# A helical minibinder against a plant lipid transfer protein-like domain

The binder covered a largely helical surface of the target, where a phenylalanine and a leucine offered hydrophobic contact among serines, threonines and an arginine. The target was a bifunctional inhibitor/plant lipid transfer protein/seed storage helical domain-containing protein from Fabeae, possibly just one domain of it. All structures and binding effects described here were computed from models, and none was measured.

Target sequence: MKNLSMILTFLVLFLLSMEKVHGFDCGAAETSLLSCKPFLIGQDNKPPTSCCLGVRFIESSAPTVEERRAACECLKRLANQISNFRDDLAASLPELCGVHLGYTISRHMDCNNIP

Starting binder: NEIIIKFFKFQIKEIERQIRKIKKLIREAEKESQNGEGPEYKKALLKVLKKKQKELEKKLLLLLILFIFFLN

The predicted pose of the binder on its target:
């Protein structure tokens, strides 16, 4: 199995697969966090269970620094799309759900400086 | 060589770990469908989780196929 064309074809497929594994799906993130909105705008006192499961999905979907940066940019964009969004409530959300994201959720977060 | 084999094994193990995590989230989400929250949120969440599971399983299959061809 030394055909260079076959090896190059499988390397291209492997690289495309690796990009999909390391890509962050912002549409999926938005959908997973739909139930968080009443809490984030101050209408509910605490996030519901489905919201916290969505936060856990976000954390588990971004195991590398690059994916965490992409997740951060996604959450910043989503936060800026929500009318009456409360940055103070968003900052508390990961702790309330028992999740460590490595960054603070807000409309103004700097995603280039996360660990 | 050994470096490439180690890389493949690490990537396979990592994807398997992610699949286990997503399966756990799915079980927890199905359990919570009875909590009186709107069923639309749970349904939407499960759809996203199951889509991610299928993506990860497809990636694992492709990675295993590439690994077998590399070894041969």
């Amino acid at each position: 199995m030394k055909n260079l064309s076959m090896i190059l074809t499988f390397l291209v497929l492997f690289l495309l697969s690796m990009e999909k594994v390391h890509g962050f799906d912002c549409g999926a993130a938005e959908t997973s966090l739909l139930s968080c909105k009443p809490f984030l705008i101050g209408q509910d006192n605490k996030p519901p269970t489905s919201c916290c499961l969505g936060v856990r999905f976000i954390e588990s979907s971004a195991p590398t620094v690059e994916e965490r940066r992409a997740a951060c940019e996604c959450l910043k964009r989503l936060a800026n799309q929500i009318s009456n969004f409360r940055d103070d409530l968003a900052a508390s959300l990961p702790e309330l759900c028992g999740v460590h994201l490595g960054y603070t959720i807000s409309r103004h977060m700097d995603c280039n400086n996360i660990p | 060589n050994e470096i490439i084999i180690k890389f493949f094994k690490f990537q396979i193990k990592e994807i398997e770990r992610q699949i286990r995590k997503i399966k756990k989230l799915i079980r927890e989400a199905e359990k919570e469908s009875q909590n009186g929250e709107g069923p639309e949120y749970k349904k939407a969440l499960l759809k996203v989780l199951k889509k991610k599971q299928k993506e990860l399983e497809k990636k694992l299959l492709l990675l295993l196929i590439l690994f077998i061809f590399f070894l041969n």

The 72-residue minibinder had two helices joined by a loop. Its Ile22, Leu25, Val48, Leu49 and Lys52 gathered around target Phe57. Binder Glu28 formed a salt bridge with target Arg56, a positive charge that binder Lys24 also approached. Each trial made substitutions in the baseline, the best design up to that point.

## Trial 1: E32K and L45R

Binder Glu32 rested against target Thr49, and binder Leu45 against target Ser32, Ser50 and Leu53. With both made basic, the design ranked far lower and was dropped. The model could no longer place the binder confidently. Forcing a long, charged arginine into the leucine's uncharged site was a plausible cause, though the lysine may have contributed.

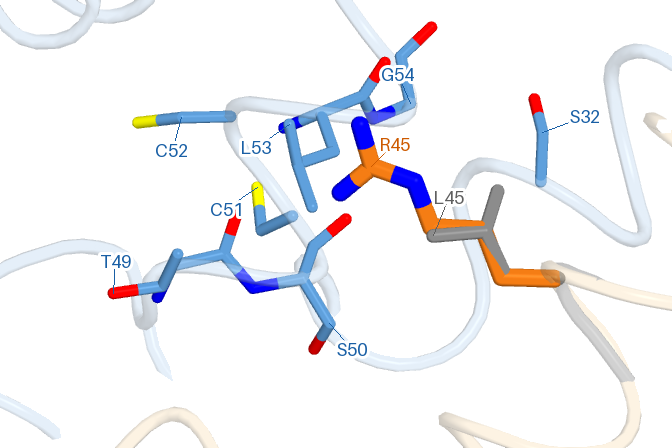
L45R laid onto the earlier pose near target Ser32, Ser50 and Leu53, with the old side chain gray, the new one orange and target residues blue. Dashes in these pictures mark polar contacts in a single prediction; the text follows the consensus of the predictions, so the two can differ.

## Trial 2: Y41F and F69E

Binder Tyr41 lay on target Leu34 and Ser35, while Phe69 had no regular partner. Predicted binding was essentially unchanged, so the baseline stayed. Phe41 kept the tyrosine's contacts, suggesting that the hydroxyl was dispensable, and Glu69 only grazed target Ile7. The pose shifted, bringing binder Phe7 and Phe8 onto target Leu15 and Leu11 to no net benefit.

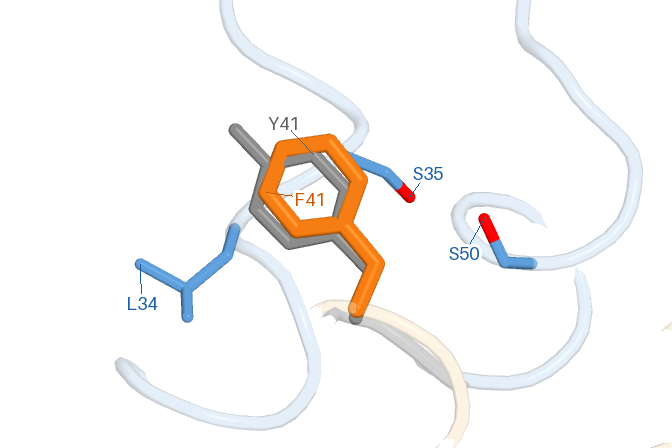
Y41F beside target Leu34, Ser35 and Ser50.

## Trial 3: L25V and E37Y

Binder Leu25 contacted target Arg56 and Phe57. In the binder's loop, Glu37 touched target Pro48 and hydrogen-bonded to Ser50 and the Thr49 backbone. The pair brought a large predicted loss and was discarded. No reliable pose emerged. Valine may have been too short, or tyrosine too bulky for the loop site, but the two effects could not be separated.

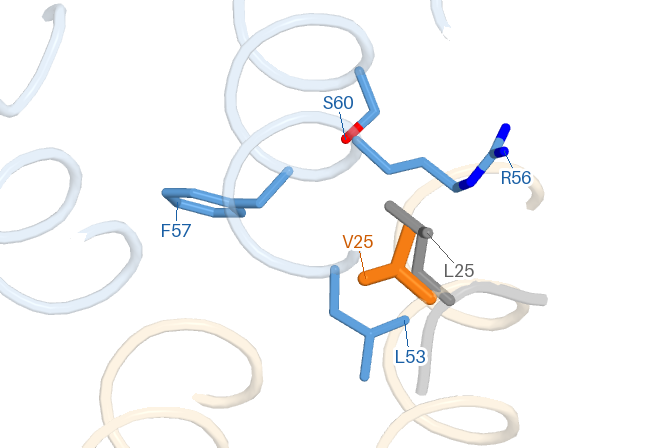
L25V near target Leu53, Arg56 and Phe57.

## Trial 4: Y41A and L62Y

This trial removed the ring of binder Tyr41 from target Leu34 and Ser35 and replaced Leu62, which had no consistent contact. The variant ranked about level with the baseline and was not kept. Ala41 reached only Ser35, and Tyr62 found no partner. Apparently the ring's contact with Leu34 was worth little.

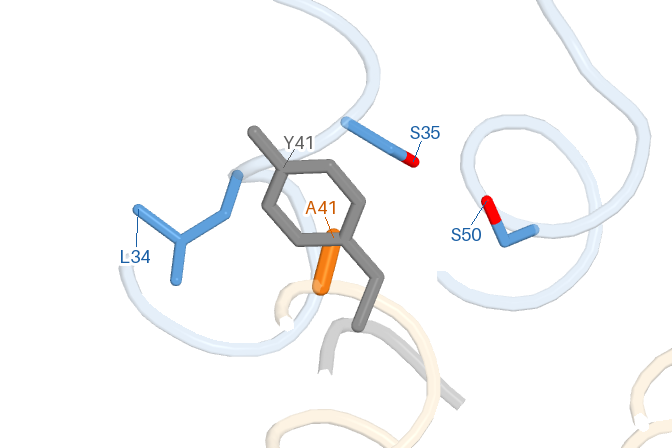
Y41A beside target Leu34 and Ser35.

## Trial 5: K21A and E37D

Binder Lys21 just brushed target Ser60, and Glu37 made the loop's hydrogen bonds to target Thr49 and Ser50. Shortening both left predicted binding about the same, and the baseline stood. Neither new residue held a contact. The hydrogen bonds therefore seemed expendable, as can happen at an exposed edge where water competes for them.

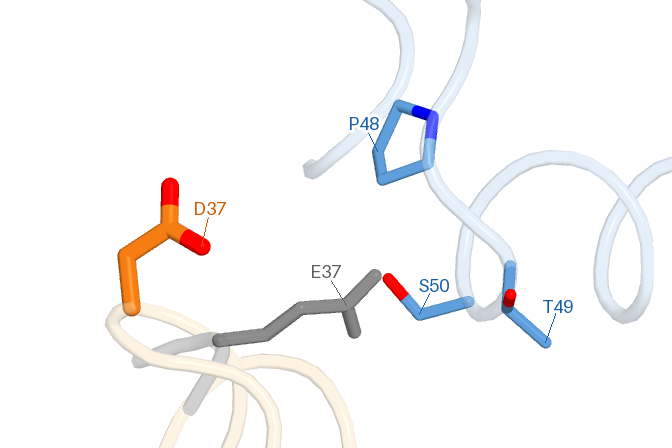
E37D near target Pro48, Thr49 and Ser50.

## Trial 6: R17K and L25I

Binder Arg17 made no lasting contact, whereas Leu25 sat against target Arg56 and Phe57. Predicted binding improved, and this variant became the baseline.

Ile25 retained both partners and added target Leu53. The pose shifted so that binder Gln18 met target Pro63 and hydrogen-bonded to the Ser60 backbone, while binder Lys21 formed a salt bridge with target Glu59. Since Lys17 remained unengaged, the likelier explanation was that isoleucine, branching closer to the backbone, seated the first helix better. Neither substitution was tested alone.

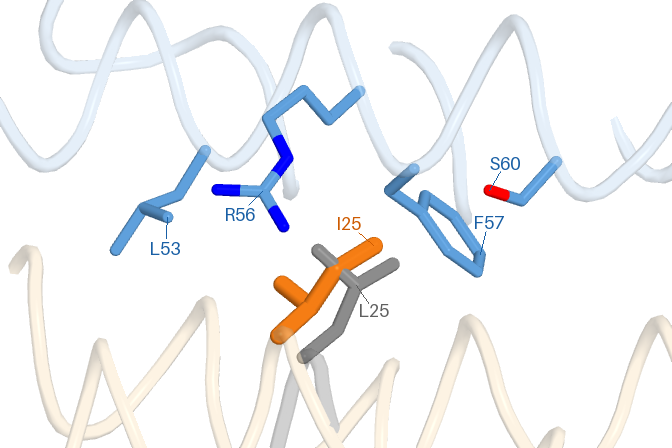
L25I among target Leu53, Arg56, Phe57 and Ser60.

## Trial 7: G38Y and L45F

Gly38 in the binder's loop had no steady partner, and binder Leu45 lay against target Ser32, Ser50 and Leu53. With aromatics at both positions, the design ranked lower and was set aside. Tyr38 only skimmed target Pro48 and Ser50. Phe45 traded Ser50 for Gly54 and Phe57, and binder Gln18 lost its hydrogen bond. The ring at position 45 may have been too large to preserve the helices' seating.

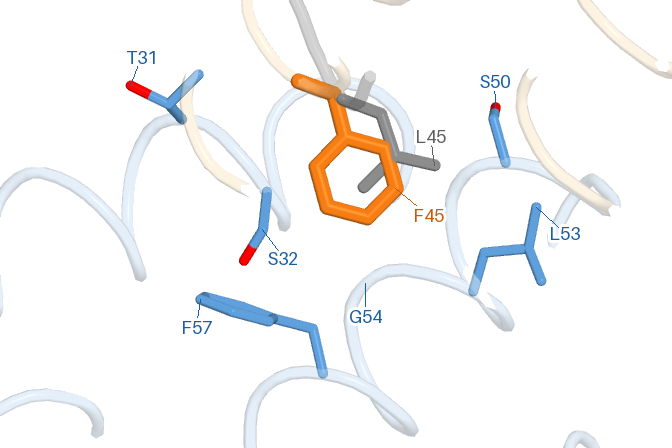
L45F among target Ser32, Ser50, Leu53, Gly54 and Phe57.

## Trial 8: L45F and K59A

Binder Leu45, on target Ser32, Ser50 and Leu53, was now replaced alongside Lys59, which had no regular contact. The result was a predicted loss, leaving the baseline in place. Phe45 again gave up Ser50 and reached Gly54, and the Gln18 hydrogen bond disappeared. In a shifted pose, binder Ala59, Leu62 and Leu66 met target Val21, Ser17 and Leu13 without compensating. As the substitution shared with trial 7, L45F was the natural suspect.

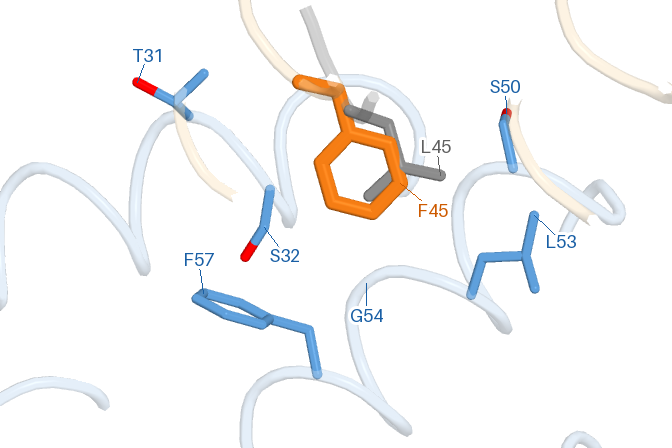
L45F near target Ser32, Leu53 and Gly54.

## Trial 9: I25Y and N72E

Binder Ile25 touched target Leu53, Arg56 and Phe57, while the terminal Asn72 was unengaged. Predicted binding was greatly reduced, and the variant was abandoned. Tyr25 missed Leu53, and Glu72 made no contact. Binder Gln18 and Lys21 also lost the interactions gained in trial 6, suggesting that the large ring disturbed the fit of the first helix.

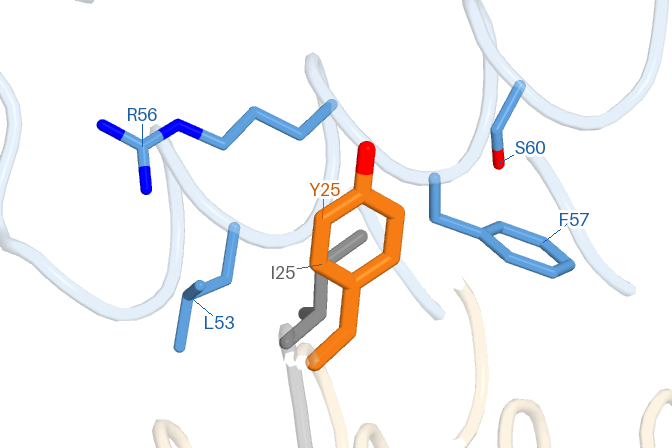
I25Y beside target Leu53, Arg56 and Phe57.

## Trial 10: F7N and Q18R

Binder Phe7 had no dependable partner, while Gln18 touched target Pro63 and hydrogen-bonded to the Ser60 backbone. The ranking hardly moved, and neither substitution was retained. Arg18 kept Pro63 and formed a salt bridge with target Glu67, while Asn7 grazed target Leu16. As the pose shifted, binder Lys21 lost its bridge to target Glu59, so the polar gains and losses may have cancelled.

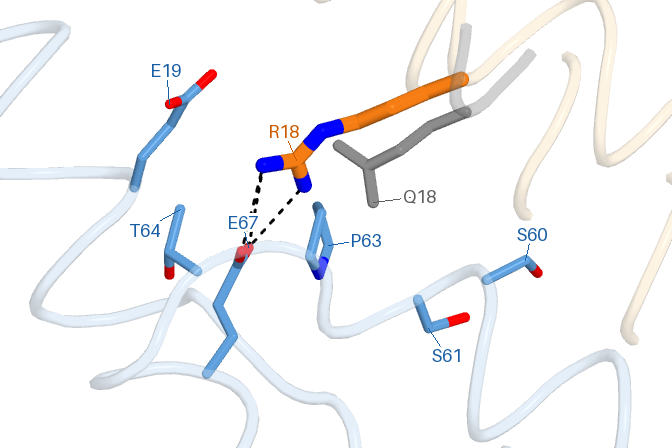
Q18R near target Ser60, Pro63 and Glu67.

## Trial 11: I25L and K52I

Binder Ile25, on target Leu53, Arg56 and Phe57, reverted to leucine, and Lys52, also on Phe57, became isoleucine. This design ranked far below the baseline and was dropped. Ile52 still touched Phe57, but Leu25 lost Leu53, and both the Gln18 hydrogen bond and the Lys21 salt bridge vanished. That near reversal of trial 6 supported a preference for isoleucine at position 25, although K52I may have deepened the loss.

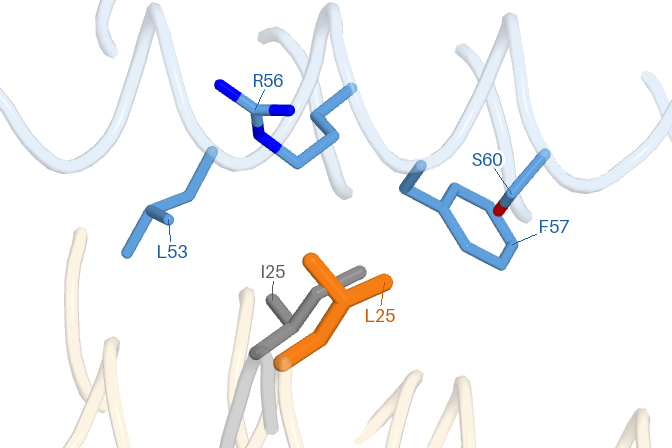
I25L beside target Leu53, Arg56 and Phe57.

## Trial 12: F8R and L66W

Neither binder Phe8 nor Leu66 had a consistent contact in the baseline. Replacing them produced no appreciable predicted change, so the baseline remained. Trp66 settled on target Val12, Arg8 brushed target Leu13 and Leu16, and binder Leu62 and Phe69 picked up target Leu15 and Leu8. Extra contact with this hydrophobic N-terminal stretch seemed to add little.

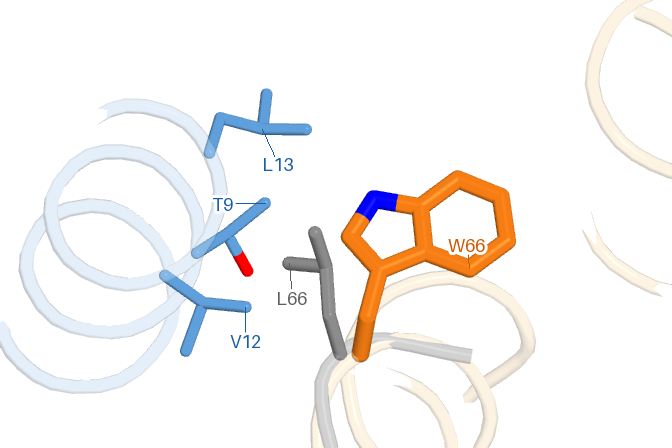
L66W near target Thr9, Val12 and Leu13, with the old binder laid onto the new pose.

## Trial 13: E14V and Y41H

Binder Glu14 lightly touched target Pro63, and Tyr41 lay on target Leu34 and Ser35. Predicted binding was effectively unchanged, and the pair was not carried forward. Val14 made fuller contact with the proline, and His41 kept both of the tyrosine's partners. Position 41 again looked tolerant, this time of a smaller polar ring.

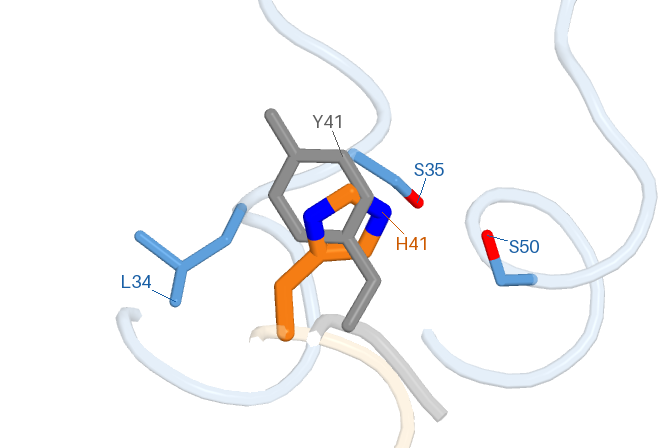
Y41H beside target Leu34 and Ser35.

## Trial 14: E32V and V48I

Binder Glu32 contacted target Thr49, and binder Val48 now sat on target Ala28 and Thr31. The variant ranked alongside the baseline without displacing it. Val32 still met Thr49, suggesting that no charge was needed there. Ile48 kept the valine's partners and added target Phe57. Binder Gln18 lost its hydrogen bond, so that loss alone was unlikely to explain the declines in other trials.

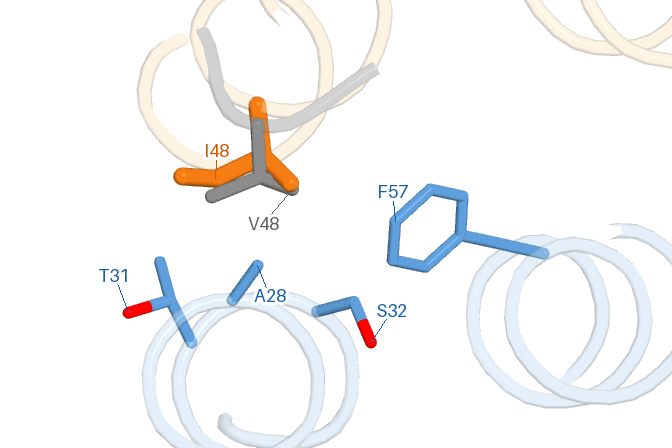
V48I among target Ala28, Thr31 and Phe57.

## Trial 15: L45A and V48I

Binder Leu45 covered target Ser32, Ser50 and Leu53, and Val48, a helical turn away, covered target Ala28 and Thr31. A large predicted loss followed, and the baseline was kept. The binder had no trustworthy pose. Because V48I had been tolerated in trial 14, L45A was the probable cause, with alanine leaving the leucine's space unfilled.

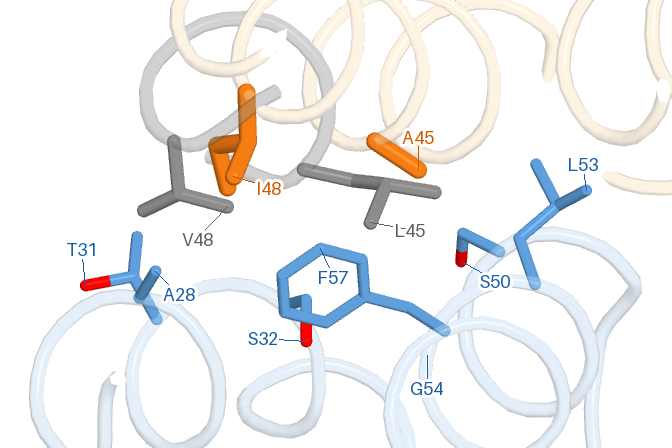
V48I and L45A near target Ala28, Thr31, Ser32, Ser50 and Leu53.

## Trial 16: F7A and V48L

Binder Phe7 had no regular contact, while Val48 rested on target Ala28 and Thr31. Predicted binding fell sharply, and the variant was discarded. Ala7 stayed unengaged. Leu48 kept Ala28 but exchanged Thr31 for target Ser32 and Phe57, and the Gln18 hydrogen bond was lost. Leucine branches farther out than valine or isoleucine, which may have spoiled the fit against Thr31.

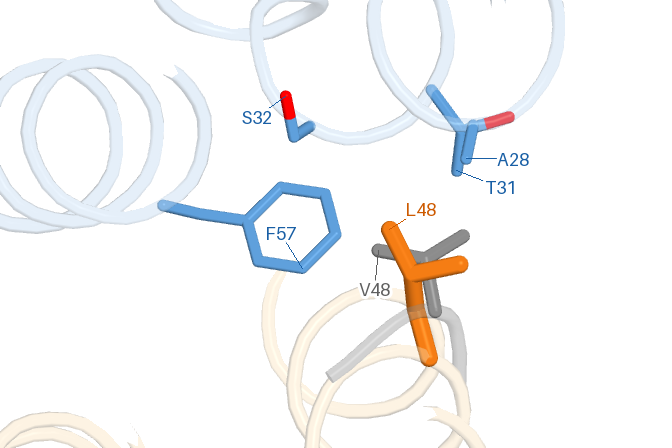
V48L among target Ala28, Thr31, Ser32 and Phe57.

## Trial 17: V48L and L71Y

Binder Val48, on target Ala28 and Thr31, was changed together with the unengaged Leu71. The design ranked much lower and was not retained. Leu48 touched only Ala28, Tyr71 found no partner, and the Gln18 hydrogen bond was again absent. Both V48L variants had lost Thr31, strengthening the inference that this site preferred a beta-branched residue.

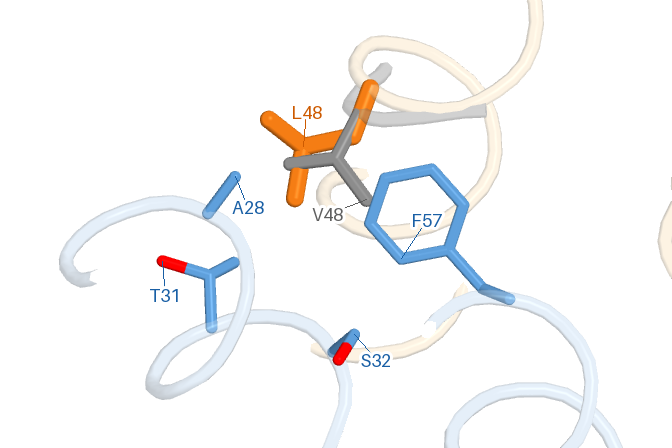
V48L near target Ala28 and Thr31.

## Trial 18: G38Y and Y41E

Binder Gly38 lacked a stable contact, and nearby Tyr41 lay on target Leu34 and Ser35. Together the substitutions gave a predicted gain, making this the new baseline.

In a shifted pose, Tyr38 lay against target Ser35, Pro38 and Pro48 and hydrogen-bonded to Asp44. Glu41 kept the old partners, although binder Leu45 lost target Leu53. Proline rings make good surfaces for an aromatic side chain. Tyr38 had hardly engaged in trial 7, so removing the ring at position 41 may have made room for it, or keeping Leu45 may have allowed a better approach.

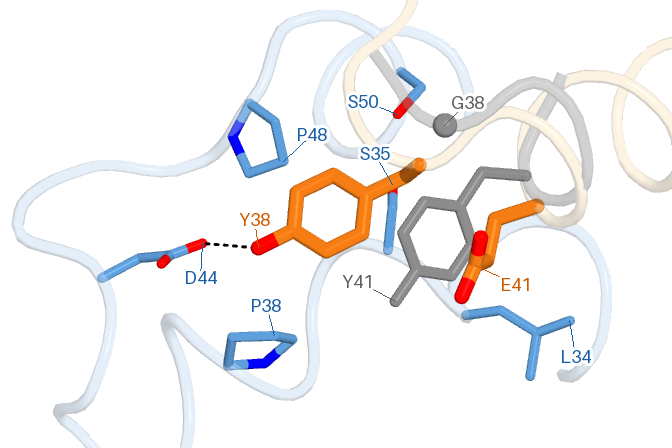
G38Y and Y41E near target Leu34, Ser35, Pro38, Asp44 and Pro48.

## The resulting design

The best design came from trial 18 and carried R17K, L25I, G38Y and Y41E. It ranked far higher than the starting binder and had a confidently modelled interface.

Final binder: NEIIIKFFKFQIKEIEKQIRKIKKIIREAEKESQNGEYPEEKKALLKVLKKKQKELEKKLLLLLILFIFFLN

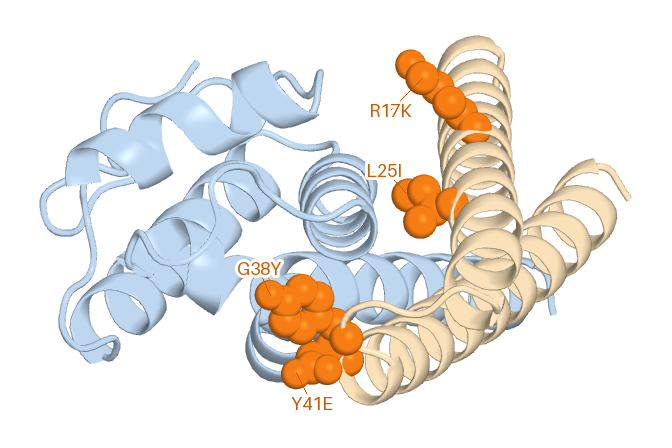
The whole final complex, with the target pale blue, the binder pale orange and side chains that differ from the start as orange spheres.

## What this target wants from a binder

The predictions favored closely fitting aliphatic side chains around target Leu53 and Phe57 and the neighbouring Ala28, Thr31 and Ser32. That meant isoleucine at binder position 25, leucine at 45, and valine or isoleucine at 48. Designs with tyrosine, leucine or valine replacing the baseline residue at 25, with arginine, phenylalanine or alanine at 45, or with leucine at 48 all ranked lower. Each carried a second substitution, so these preferences remained inferences. Binder Ile22 and Leu49 on Phe57, and the bridge from binder Glu28 to target Arg56, persisted but were never tested.

At the rim, the models favored tyrosine at binder position 38, reaching target Pro38, Asp44 and Pro48, in combination with glutamate at the otherwise tolerant position 41. Polar contacts from binder positions 18 and 21 accompanied the better fit but appeared exchangeable, and added hydrophobic contact with the target's N-terminal stretch brought no predicted gain. Above all, the predictions favored preserving side-chain shape at 25, 45 and 48, avoiding aromatic bulk at the first two and charge or truncation at 45.